Client: My target is thioredoxin 1 from Bacillaceae: MTKPIEITIRKLSKPGCRPCAVLSYAMADIGDQLTQANAVVSEHDITQEPELIAQYGITGVPVMIYERNGVEVARLSGMVSAEEILEAVEYAKEVR

The starting design is a minibinder of 63 residues: SSDHFVDVVVTEQPGFRYIVTFTFRGVTRVVDYKIKDDSDEEMPKINDKVIAETKRFLAEVLQ

Predicted complex (target, then binder):
Amino acid sequence: MTKPIEITIRKLSKPGCRPCAVLSYAMADIGDQLTQANAVVSEHDITQEPELIAQYGITGVPVMIYERNGVEVARLSGMVSAEEILEAVEYAKEVR
Amino acid sequence: SSDHFVDVVVTEQPGFRYIVTFTFRGVTRVVDYKIKDDSDEEMPKINDKVIAETKRFLAEVLQ
């Protein structure tokens, strides 16, 4: 039995970041579509996990790191559309 | 860095000013946006502008 490909989206943000808040609303609007695409979102506050800055080479927030089997396969940054967020899920499943 | 998605870095500045840097395949575009305040009415305006600019930038670089 073949398991569906799961994509983990690590959303890196910080308190008081207004672009981060906008992204959170967009992510919430498509929650059902993300679930249907087998995408799981984890929230990461870089003021609480500052090691993620160096780990992912972060120059600003928000950033969404798309991982397949623990390996980064795509990322989106800044202000993005719901369409792009969902497109990146499908891209992440297909990239080698 | 991605061959498929535009890298968008949003830098907040005083006065509700947002410097947005778009990078795709080694090409960079910087746009400076200003809104009246950070209200629920104003923030969507900058979001919409940045999303539209991402599409325009991508199309121009791929041209």
């Amino acid at each position: 039995m073949t398991k569906p490909i799961e994509i983990t989206i690590r959303k890196l943000s910080k308190p008081g970041c207004r672009p981060c808040a906008v992204l959170s609303y967009a992510m919430a609007d498509i929650g059902d579509q993300l679930t249907q695409a087998n995408a799981v979102v984890s929230e990461h506050d870089i003021t609480q996990e500052p090691e993620l800055i160096a780990q992912y080479g972060i120059t600003g927030v928000p950033v969404m790191i798309y991982e397949r089997n623990g390996v980064e396969v795509a990322r989106l940054s800044g202000m993005v559309s719901a369409e792009e967020i969902l497109e990146a899920v499908e891209y992440a499943k297909e990239v080698r | 860095s991605s061959d498929h998605f535009v890298d968008v870095v949003v830098t907040e500045q005083p006065g509700f000013r947002y410097i947005v840097t778009f990078t795709f395949r080694g090409v960079t575009r910087v746009v400076d946006y200003k809104i009246k305040d950070d209200s629920d009415e104003e923030m969507p305006k900058i979001n919409d502008k940045v999303i539209a600019e991402t599409k325009r930038f991508l199309a121009e670089v791929l041209q």

How does it sit?

Consultant: All structures and outcomes here are computed, not measured. The binder's first strand runs along target S77 and G78, with a backbone hydrogen bond joining binder V8 to G78. Its helix sets I46, N47 and V50 around target M79, with M43 against target R18 and V22. From a loop near the binder's N-terminus, F5 reaches target L76, E84, E87, A88 and Y91.

Client: What does I46->L, in the helix, do?

Consultant: It brings a large predicted gain and becomes the template, the design that new mutations build on. Both side chains rest against target M79, so leucine's different branching may simply fit better. Binder M43 also picks up target P19, and the salt bridge to target R18 passes from binder D38 to D40.

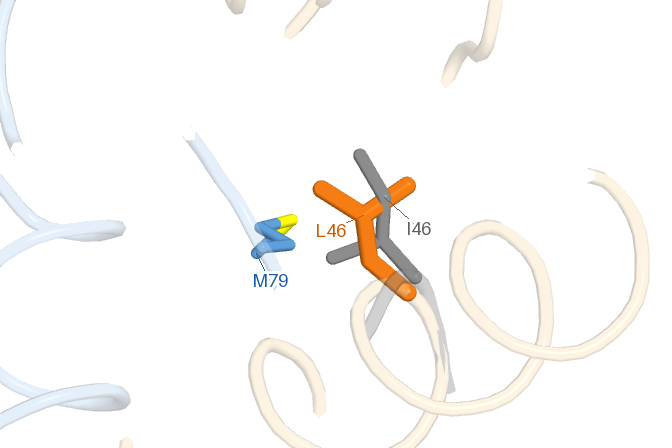
I46->L beside target M79, with the old side chain gray, the new one orange and the target's residues blue. The close-ups each come from a single predicted structure, whose polar contacts are dashed; a bond that most other predictions lack is treated as absent in the text.

Client: And M43->Y with I51->Q, both in the helix?

Consultant: The pair gives a large predicted loss. In the template, M43 lies against target R18, P19 and V22, and I51 against target V80 and S81. The variant cannot be placed reliably, so its contacts offer no explanation and neither mutation can be singled out.

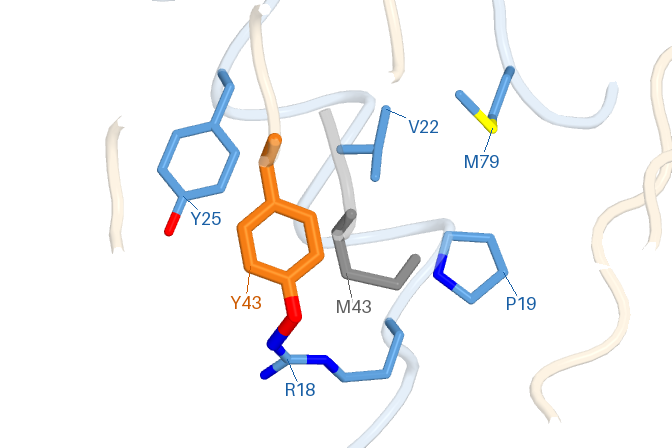
M43->Y near target R18, P19, V22, Y25 and M79.

Client: How does L46->F fare?

Consultant: It is a predicted loss, so leucine stays. Phenylalanine still meets target M79. Its rigid ring may suit the space less well, though the contacts don't show why.

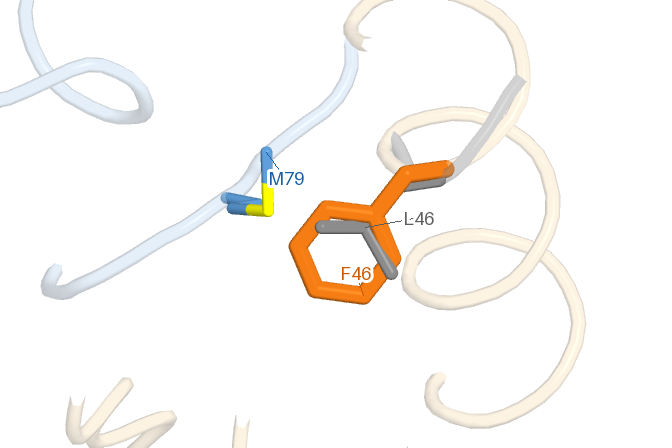
L46->F next to target M79.

Client: What about the helix mutations I51->V and L58->K?

Consultant: Together they yield a predicted gain, and both enter the template. The smaller valine keeps contact with target V80 and S81, while position 58 has no lasting target contact either way. Hydrogen bonds appear from binder H4 to target E87, binder Y18 to target R18, and binder N47 to the backbone of target V80. Binder Y18 leaves target P19, however, and binder D38 leaves R18. This step cannot tell us which mutation matters.

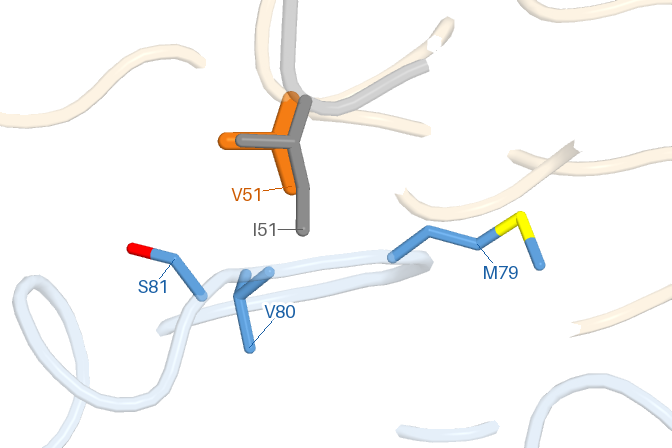
I51->V with target M79, V80 and S81.

Client: What happens with H4->I, in the N-terminal loop?

Consultant: A predicted loss follows. Isoleucine stays against target Y91 but cannot make histidine's hydrogen bond to target E87, which suggests that the polar ring is useful here.

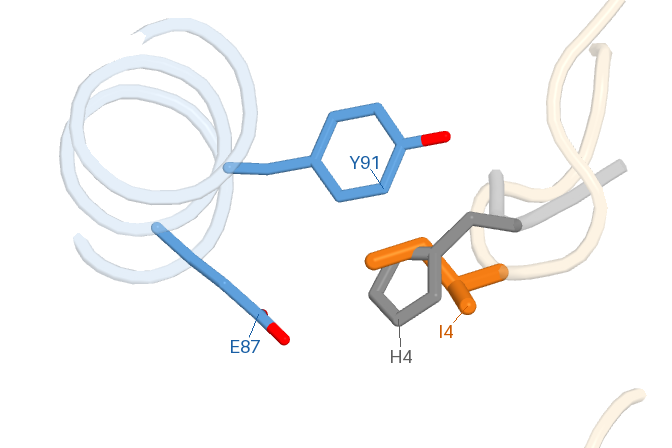
H4->I alongside target E87 and Y91.

Client: And T54->R, in the helix?

Consultant: The prediction is essentially unchanged, and the template keeps threonine. T54 only grazes target E84, whereas arginine forms a salt bridge with it, contacts target V80 and hydrogen bonds to the backbone of target S77 and M79. Binder H4 and F5 both lose target E87, though, which may offset those additions.

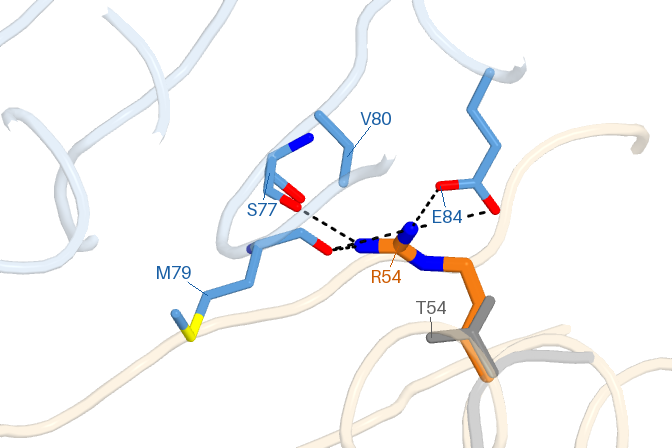
T54->R among target S77, M79, V80 and E84.

Client: Back in the loop, what does F5->I do?

Consultant: It produces a predicted loss. Phenylalanine spans target L76, E87, A88 and Y91, while isoleucine retains only L76 and Y91. Being hydrophobic is apparently not enough without the ring's breadth.

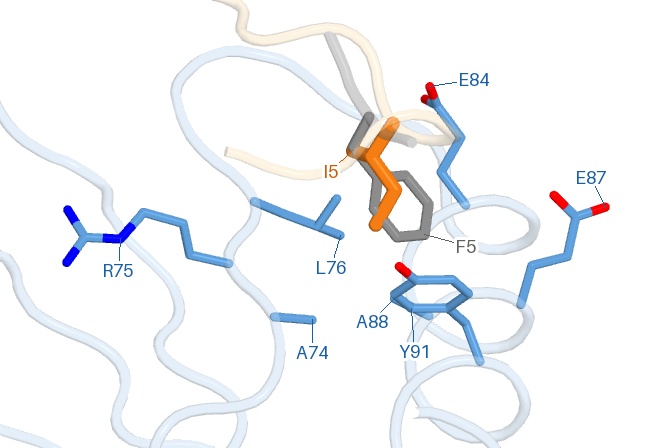
F5->I facing target L76, E87, A88, Y91 and their neighbours.

Client: And F5->V?

Consultant: Here the predicted loss is large. Valine merely brushes target R75 and L76, giving up the patch that the ring covers. From phenylalanine to isoleucine to valine, predicted binding falls as the side chain shrinks.

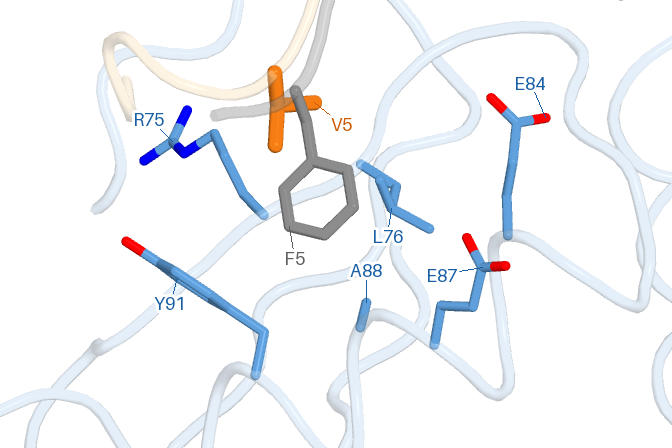
F5->V with target residues including R75, L76, A88 and Y91.

Client: What comes of M43->E, in the helix?

Consultant: A large predicted loss. Glutamate makes a salt bridge with target R18 but gives up methionine's packing against target R18, P19 and V22. Binder N47 also loses its hydrogen bond to target V80. A charge pair probably cannot repay the cost of putting a carboxylate beside this nonpolar surface.

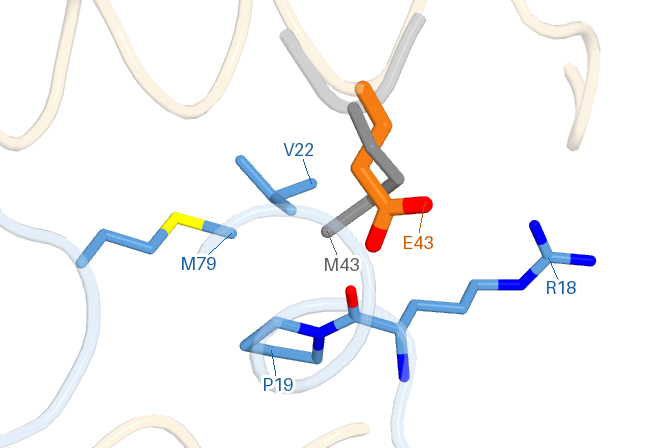
M43->E near target R18, P19, V22 and M79.

Client: How about Y18->W, in the binder's second strand?

Consultant: That step earns a predicted gain and is carried into the template. Tyrosine's hydrogen bond to target R18 gives way to tryptophan lying against target P19, and binder D38 regains contact with R18. Proline rings often sit well on aromatic faces, which may favor the broader indole.

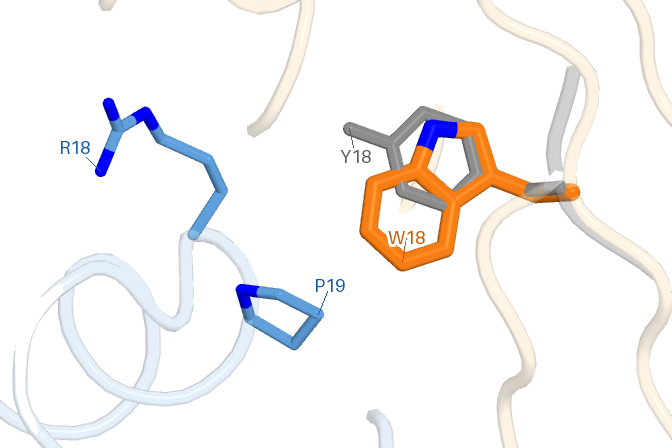
Binder Y18->W beside target R18 and P19.

Client: What does F5->V do on this template?

Consultant: The result is again a large predicted loss. Valine only skims target R75 and L76, in place of the ring's contacts with target L76, E87, A88 and Y91. The new tryptophan evidently does not compensate.

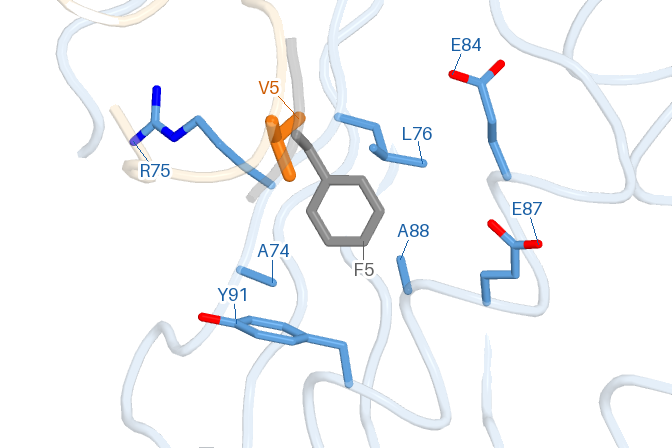
F5->V with nearby target residues, including R75, L76, E87 and Y91.

Client: And S2->I in the loop, with M43->L in the helix?

Consultant: They come out as a large predicted loss. Serine rests against target Y91, which isoleucine hardly reaches. Leucine touches target R18 and V22, where this template's methionine touches R18 and P19, and binder H4 loses its hydrogen bond to target E87. Either mutation, or both, could be responsible.

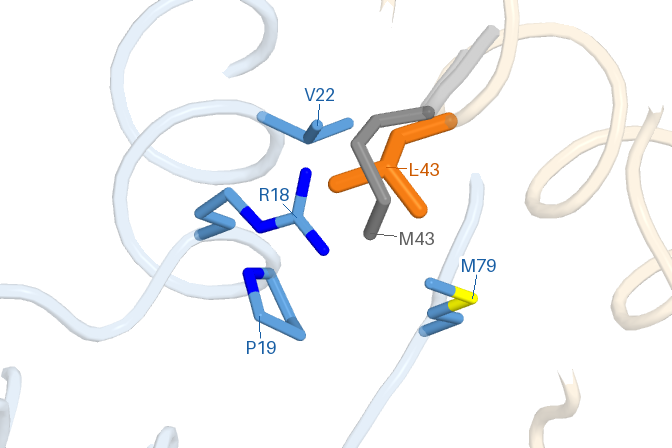
M43->L amid target R18, P19, V22 and M79.

Client: What about N47->W, also in the helix?

Consultant: The predicted loss is large. Tryptophan keeps asparagine's contacts with target V22 and M79, still hydrogen bonds to the backbone of target V80, and adds target P19 and L23. But binder M43 loses P19 and binder D38 loses target R18, so the bulky ring may displace its neighbours.

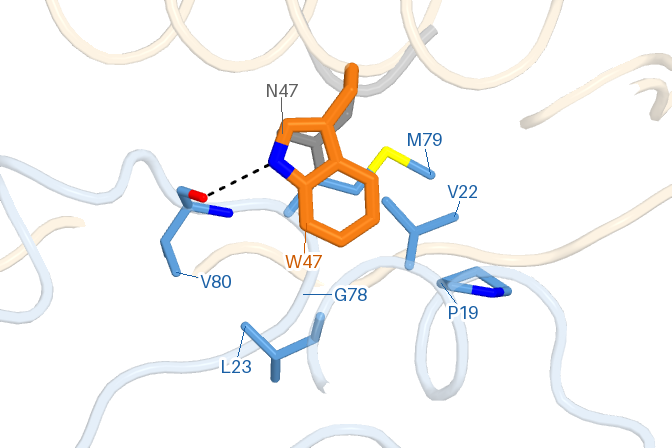
N47->W among target P19, V22, L23, G78, M79 and V80.

Client: How do H4->W in the loop and L46->Y in the helix fare together?

Consultant: They lead to a large predicted loss. Tryptophan preserves histidine's interactions with target E87 and Y91. Tyrosine loses leucine's contact with target M79, and binder N47 loses its bond to target V80. Given L46->F, position 46 is a plausible cause, but this step does not isolate it.

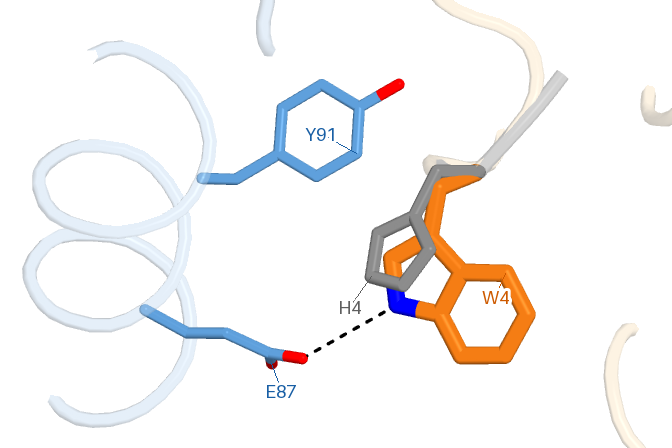
H4->W next to target E87 and Y91.

Client: And H4->N with W18->Y?

Consultant: This is also a large predicted loss. Asparagine keeps target Y91 but lacks the hydrogen bond to target E87. Tyrosine leaves target P19 and scarcely meets target R18. Both changes echo earlier single mutations at these positions, although their shares here are unknown.

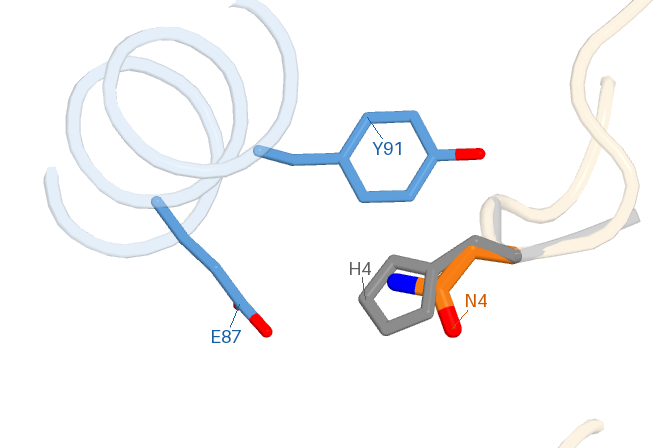
H4->N beside target E87 and Y91.

Client: What about D38->N, in the loop before the helix, with N47->Y?

Consultant: The combination shows a large predicted loss. Position 38 trades packing against target R18 for a backbone hydrogen bond to it. Tyrosine keeps target V22, M79 and the bond to V80, and now leans on V80 too. Bulk at 47 may again be unwelcome, but the mutations cannot be separated.

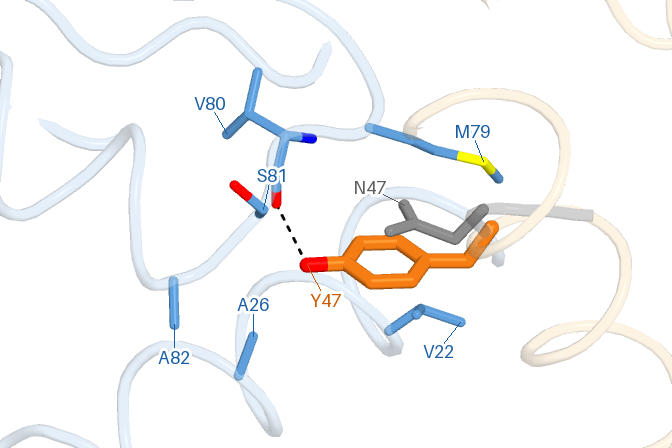
N47->Y with target V22, A26, M79, V80, S81 and A82.

Client: And N47->I alone?

Consultant: It gives a predicted loss. Isoleucine still touches target V22 and M79, but its side chain cannot hydrogen bond to the backbone of target V80. Binder H4 and F5 also lose target E87. Taken with the aromatic variants, this suggests that asparagine suits the site by being both compact and polar.

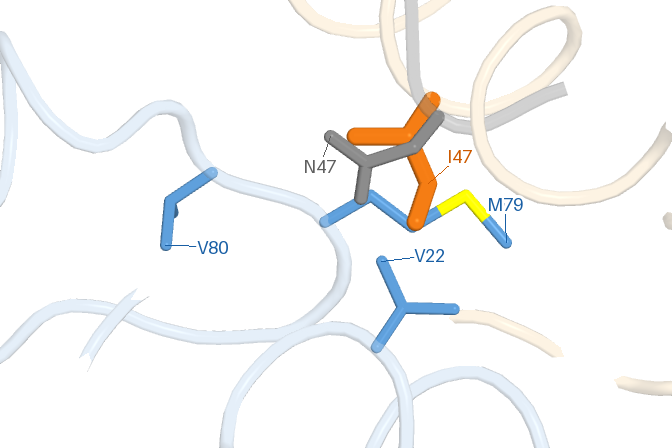
N47->I near target V22, M79 and V80.

Client: What does V10->L do in the first strand?

Consultant: Predicted binding holds about level, so valine stays. Both residues contact target P19, G78 and M79, and the extra carbon seems tolerated without adding anything.

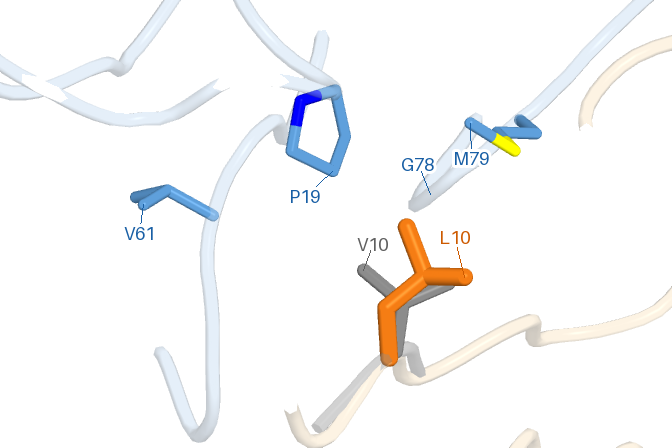
V10->L facing target P19, V61, G78 and M79.

Client: And its neighbour, V9->K?

Consultant: There is no clear predicted gain or loss, and the template stands. Either side chain makes only glancing contact with target T59, so the position appears peripheral.

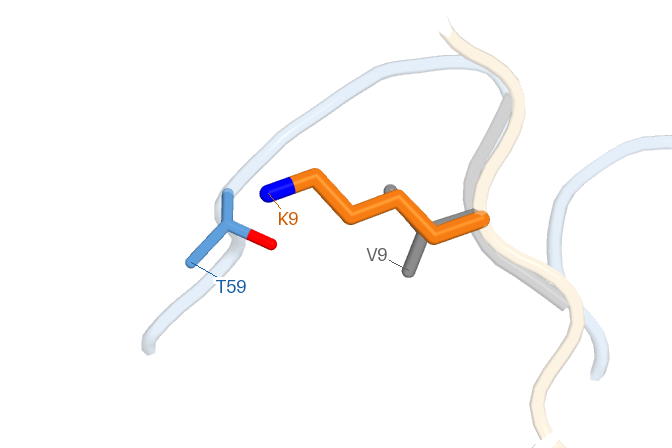
V9->K beside target T59.

Client: Which design ranks highest overall?

Consultant: The template carrying I46->L, I51->V, L58->K and Y18->W. It shows a large predicted gain over the start, and its interface is modelled with confidence. Its sequence is: SSDHFVDVVVTEQPGFRWIVTFTFRGVTRVVDYKIKDDSDEEMPKLNDKVVAETKRFKAEVLQ

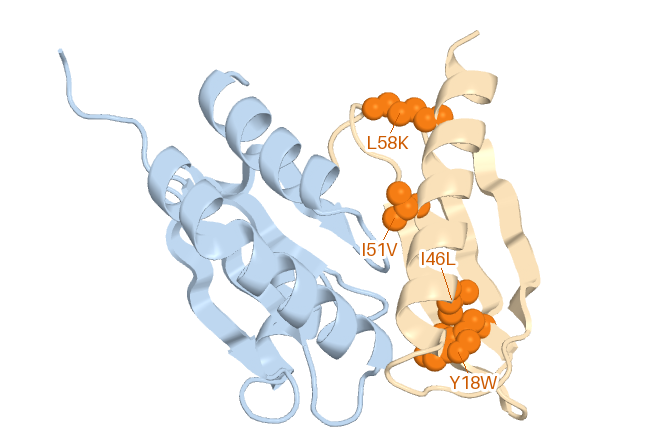
The whole final complex, with the target pale blue, the binder pale orange and the side chains that differ from the start as orange spheres.

Client: So what does this target want from a binder?

Consultant: The predictions favor well-fitted, mostly nonpolar contacts around a strand, where binder D7 and V8 hydrogen bond to target S77 and G78. Binder position 5 does best with phenylalanine's broad ring across target L76, E87, A88 and Y91, with histidine at 4 bonding to E87. Around target M79, the preference is for leucine at 46 and a compact hydrogen bond donor, asparagine, at 47, accompanied by binder valines 10, 50 and 51. Near target P19, the predictions favor tryptophan at binder position 18 and flexible methionine at 43.

They argue against smaller aliphatic residues at 5, isoleucine at 4 or 47, glutamate at 43, and aromatic bulk at 46 or 47. Binder positions 9, 10 and 54 tolerate the mutations tried. An added salt bridge or a wider contact does not by itself bring a predicted gain, so judge each mutation also by what its neighbours keep.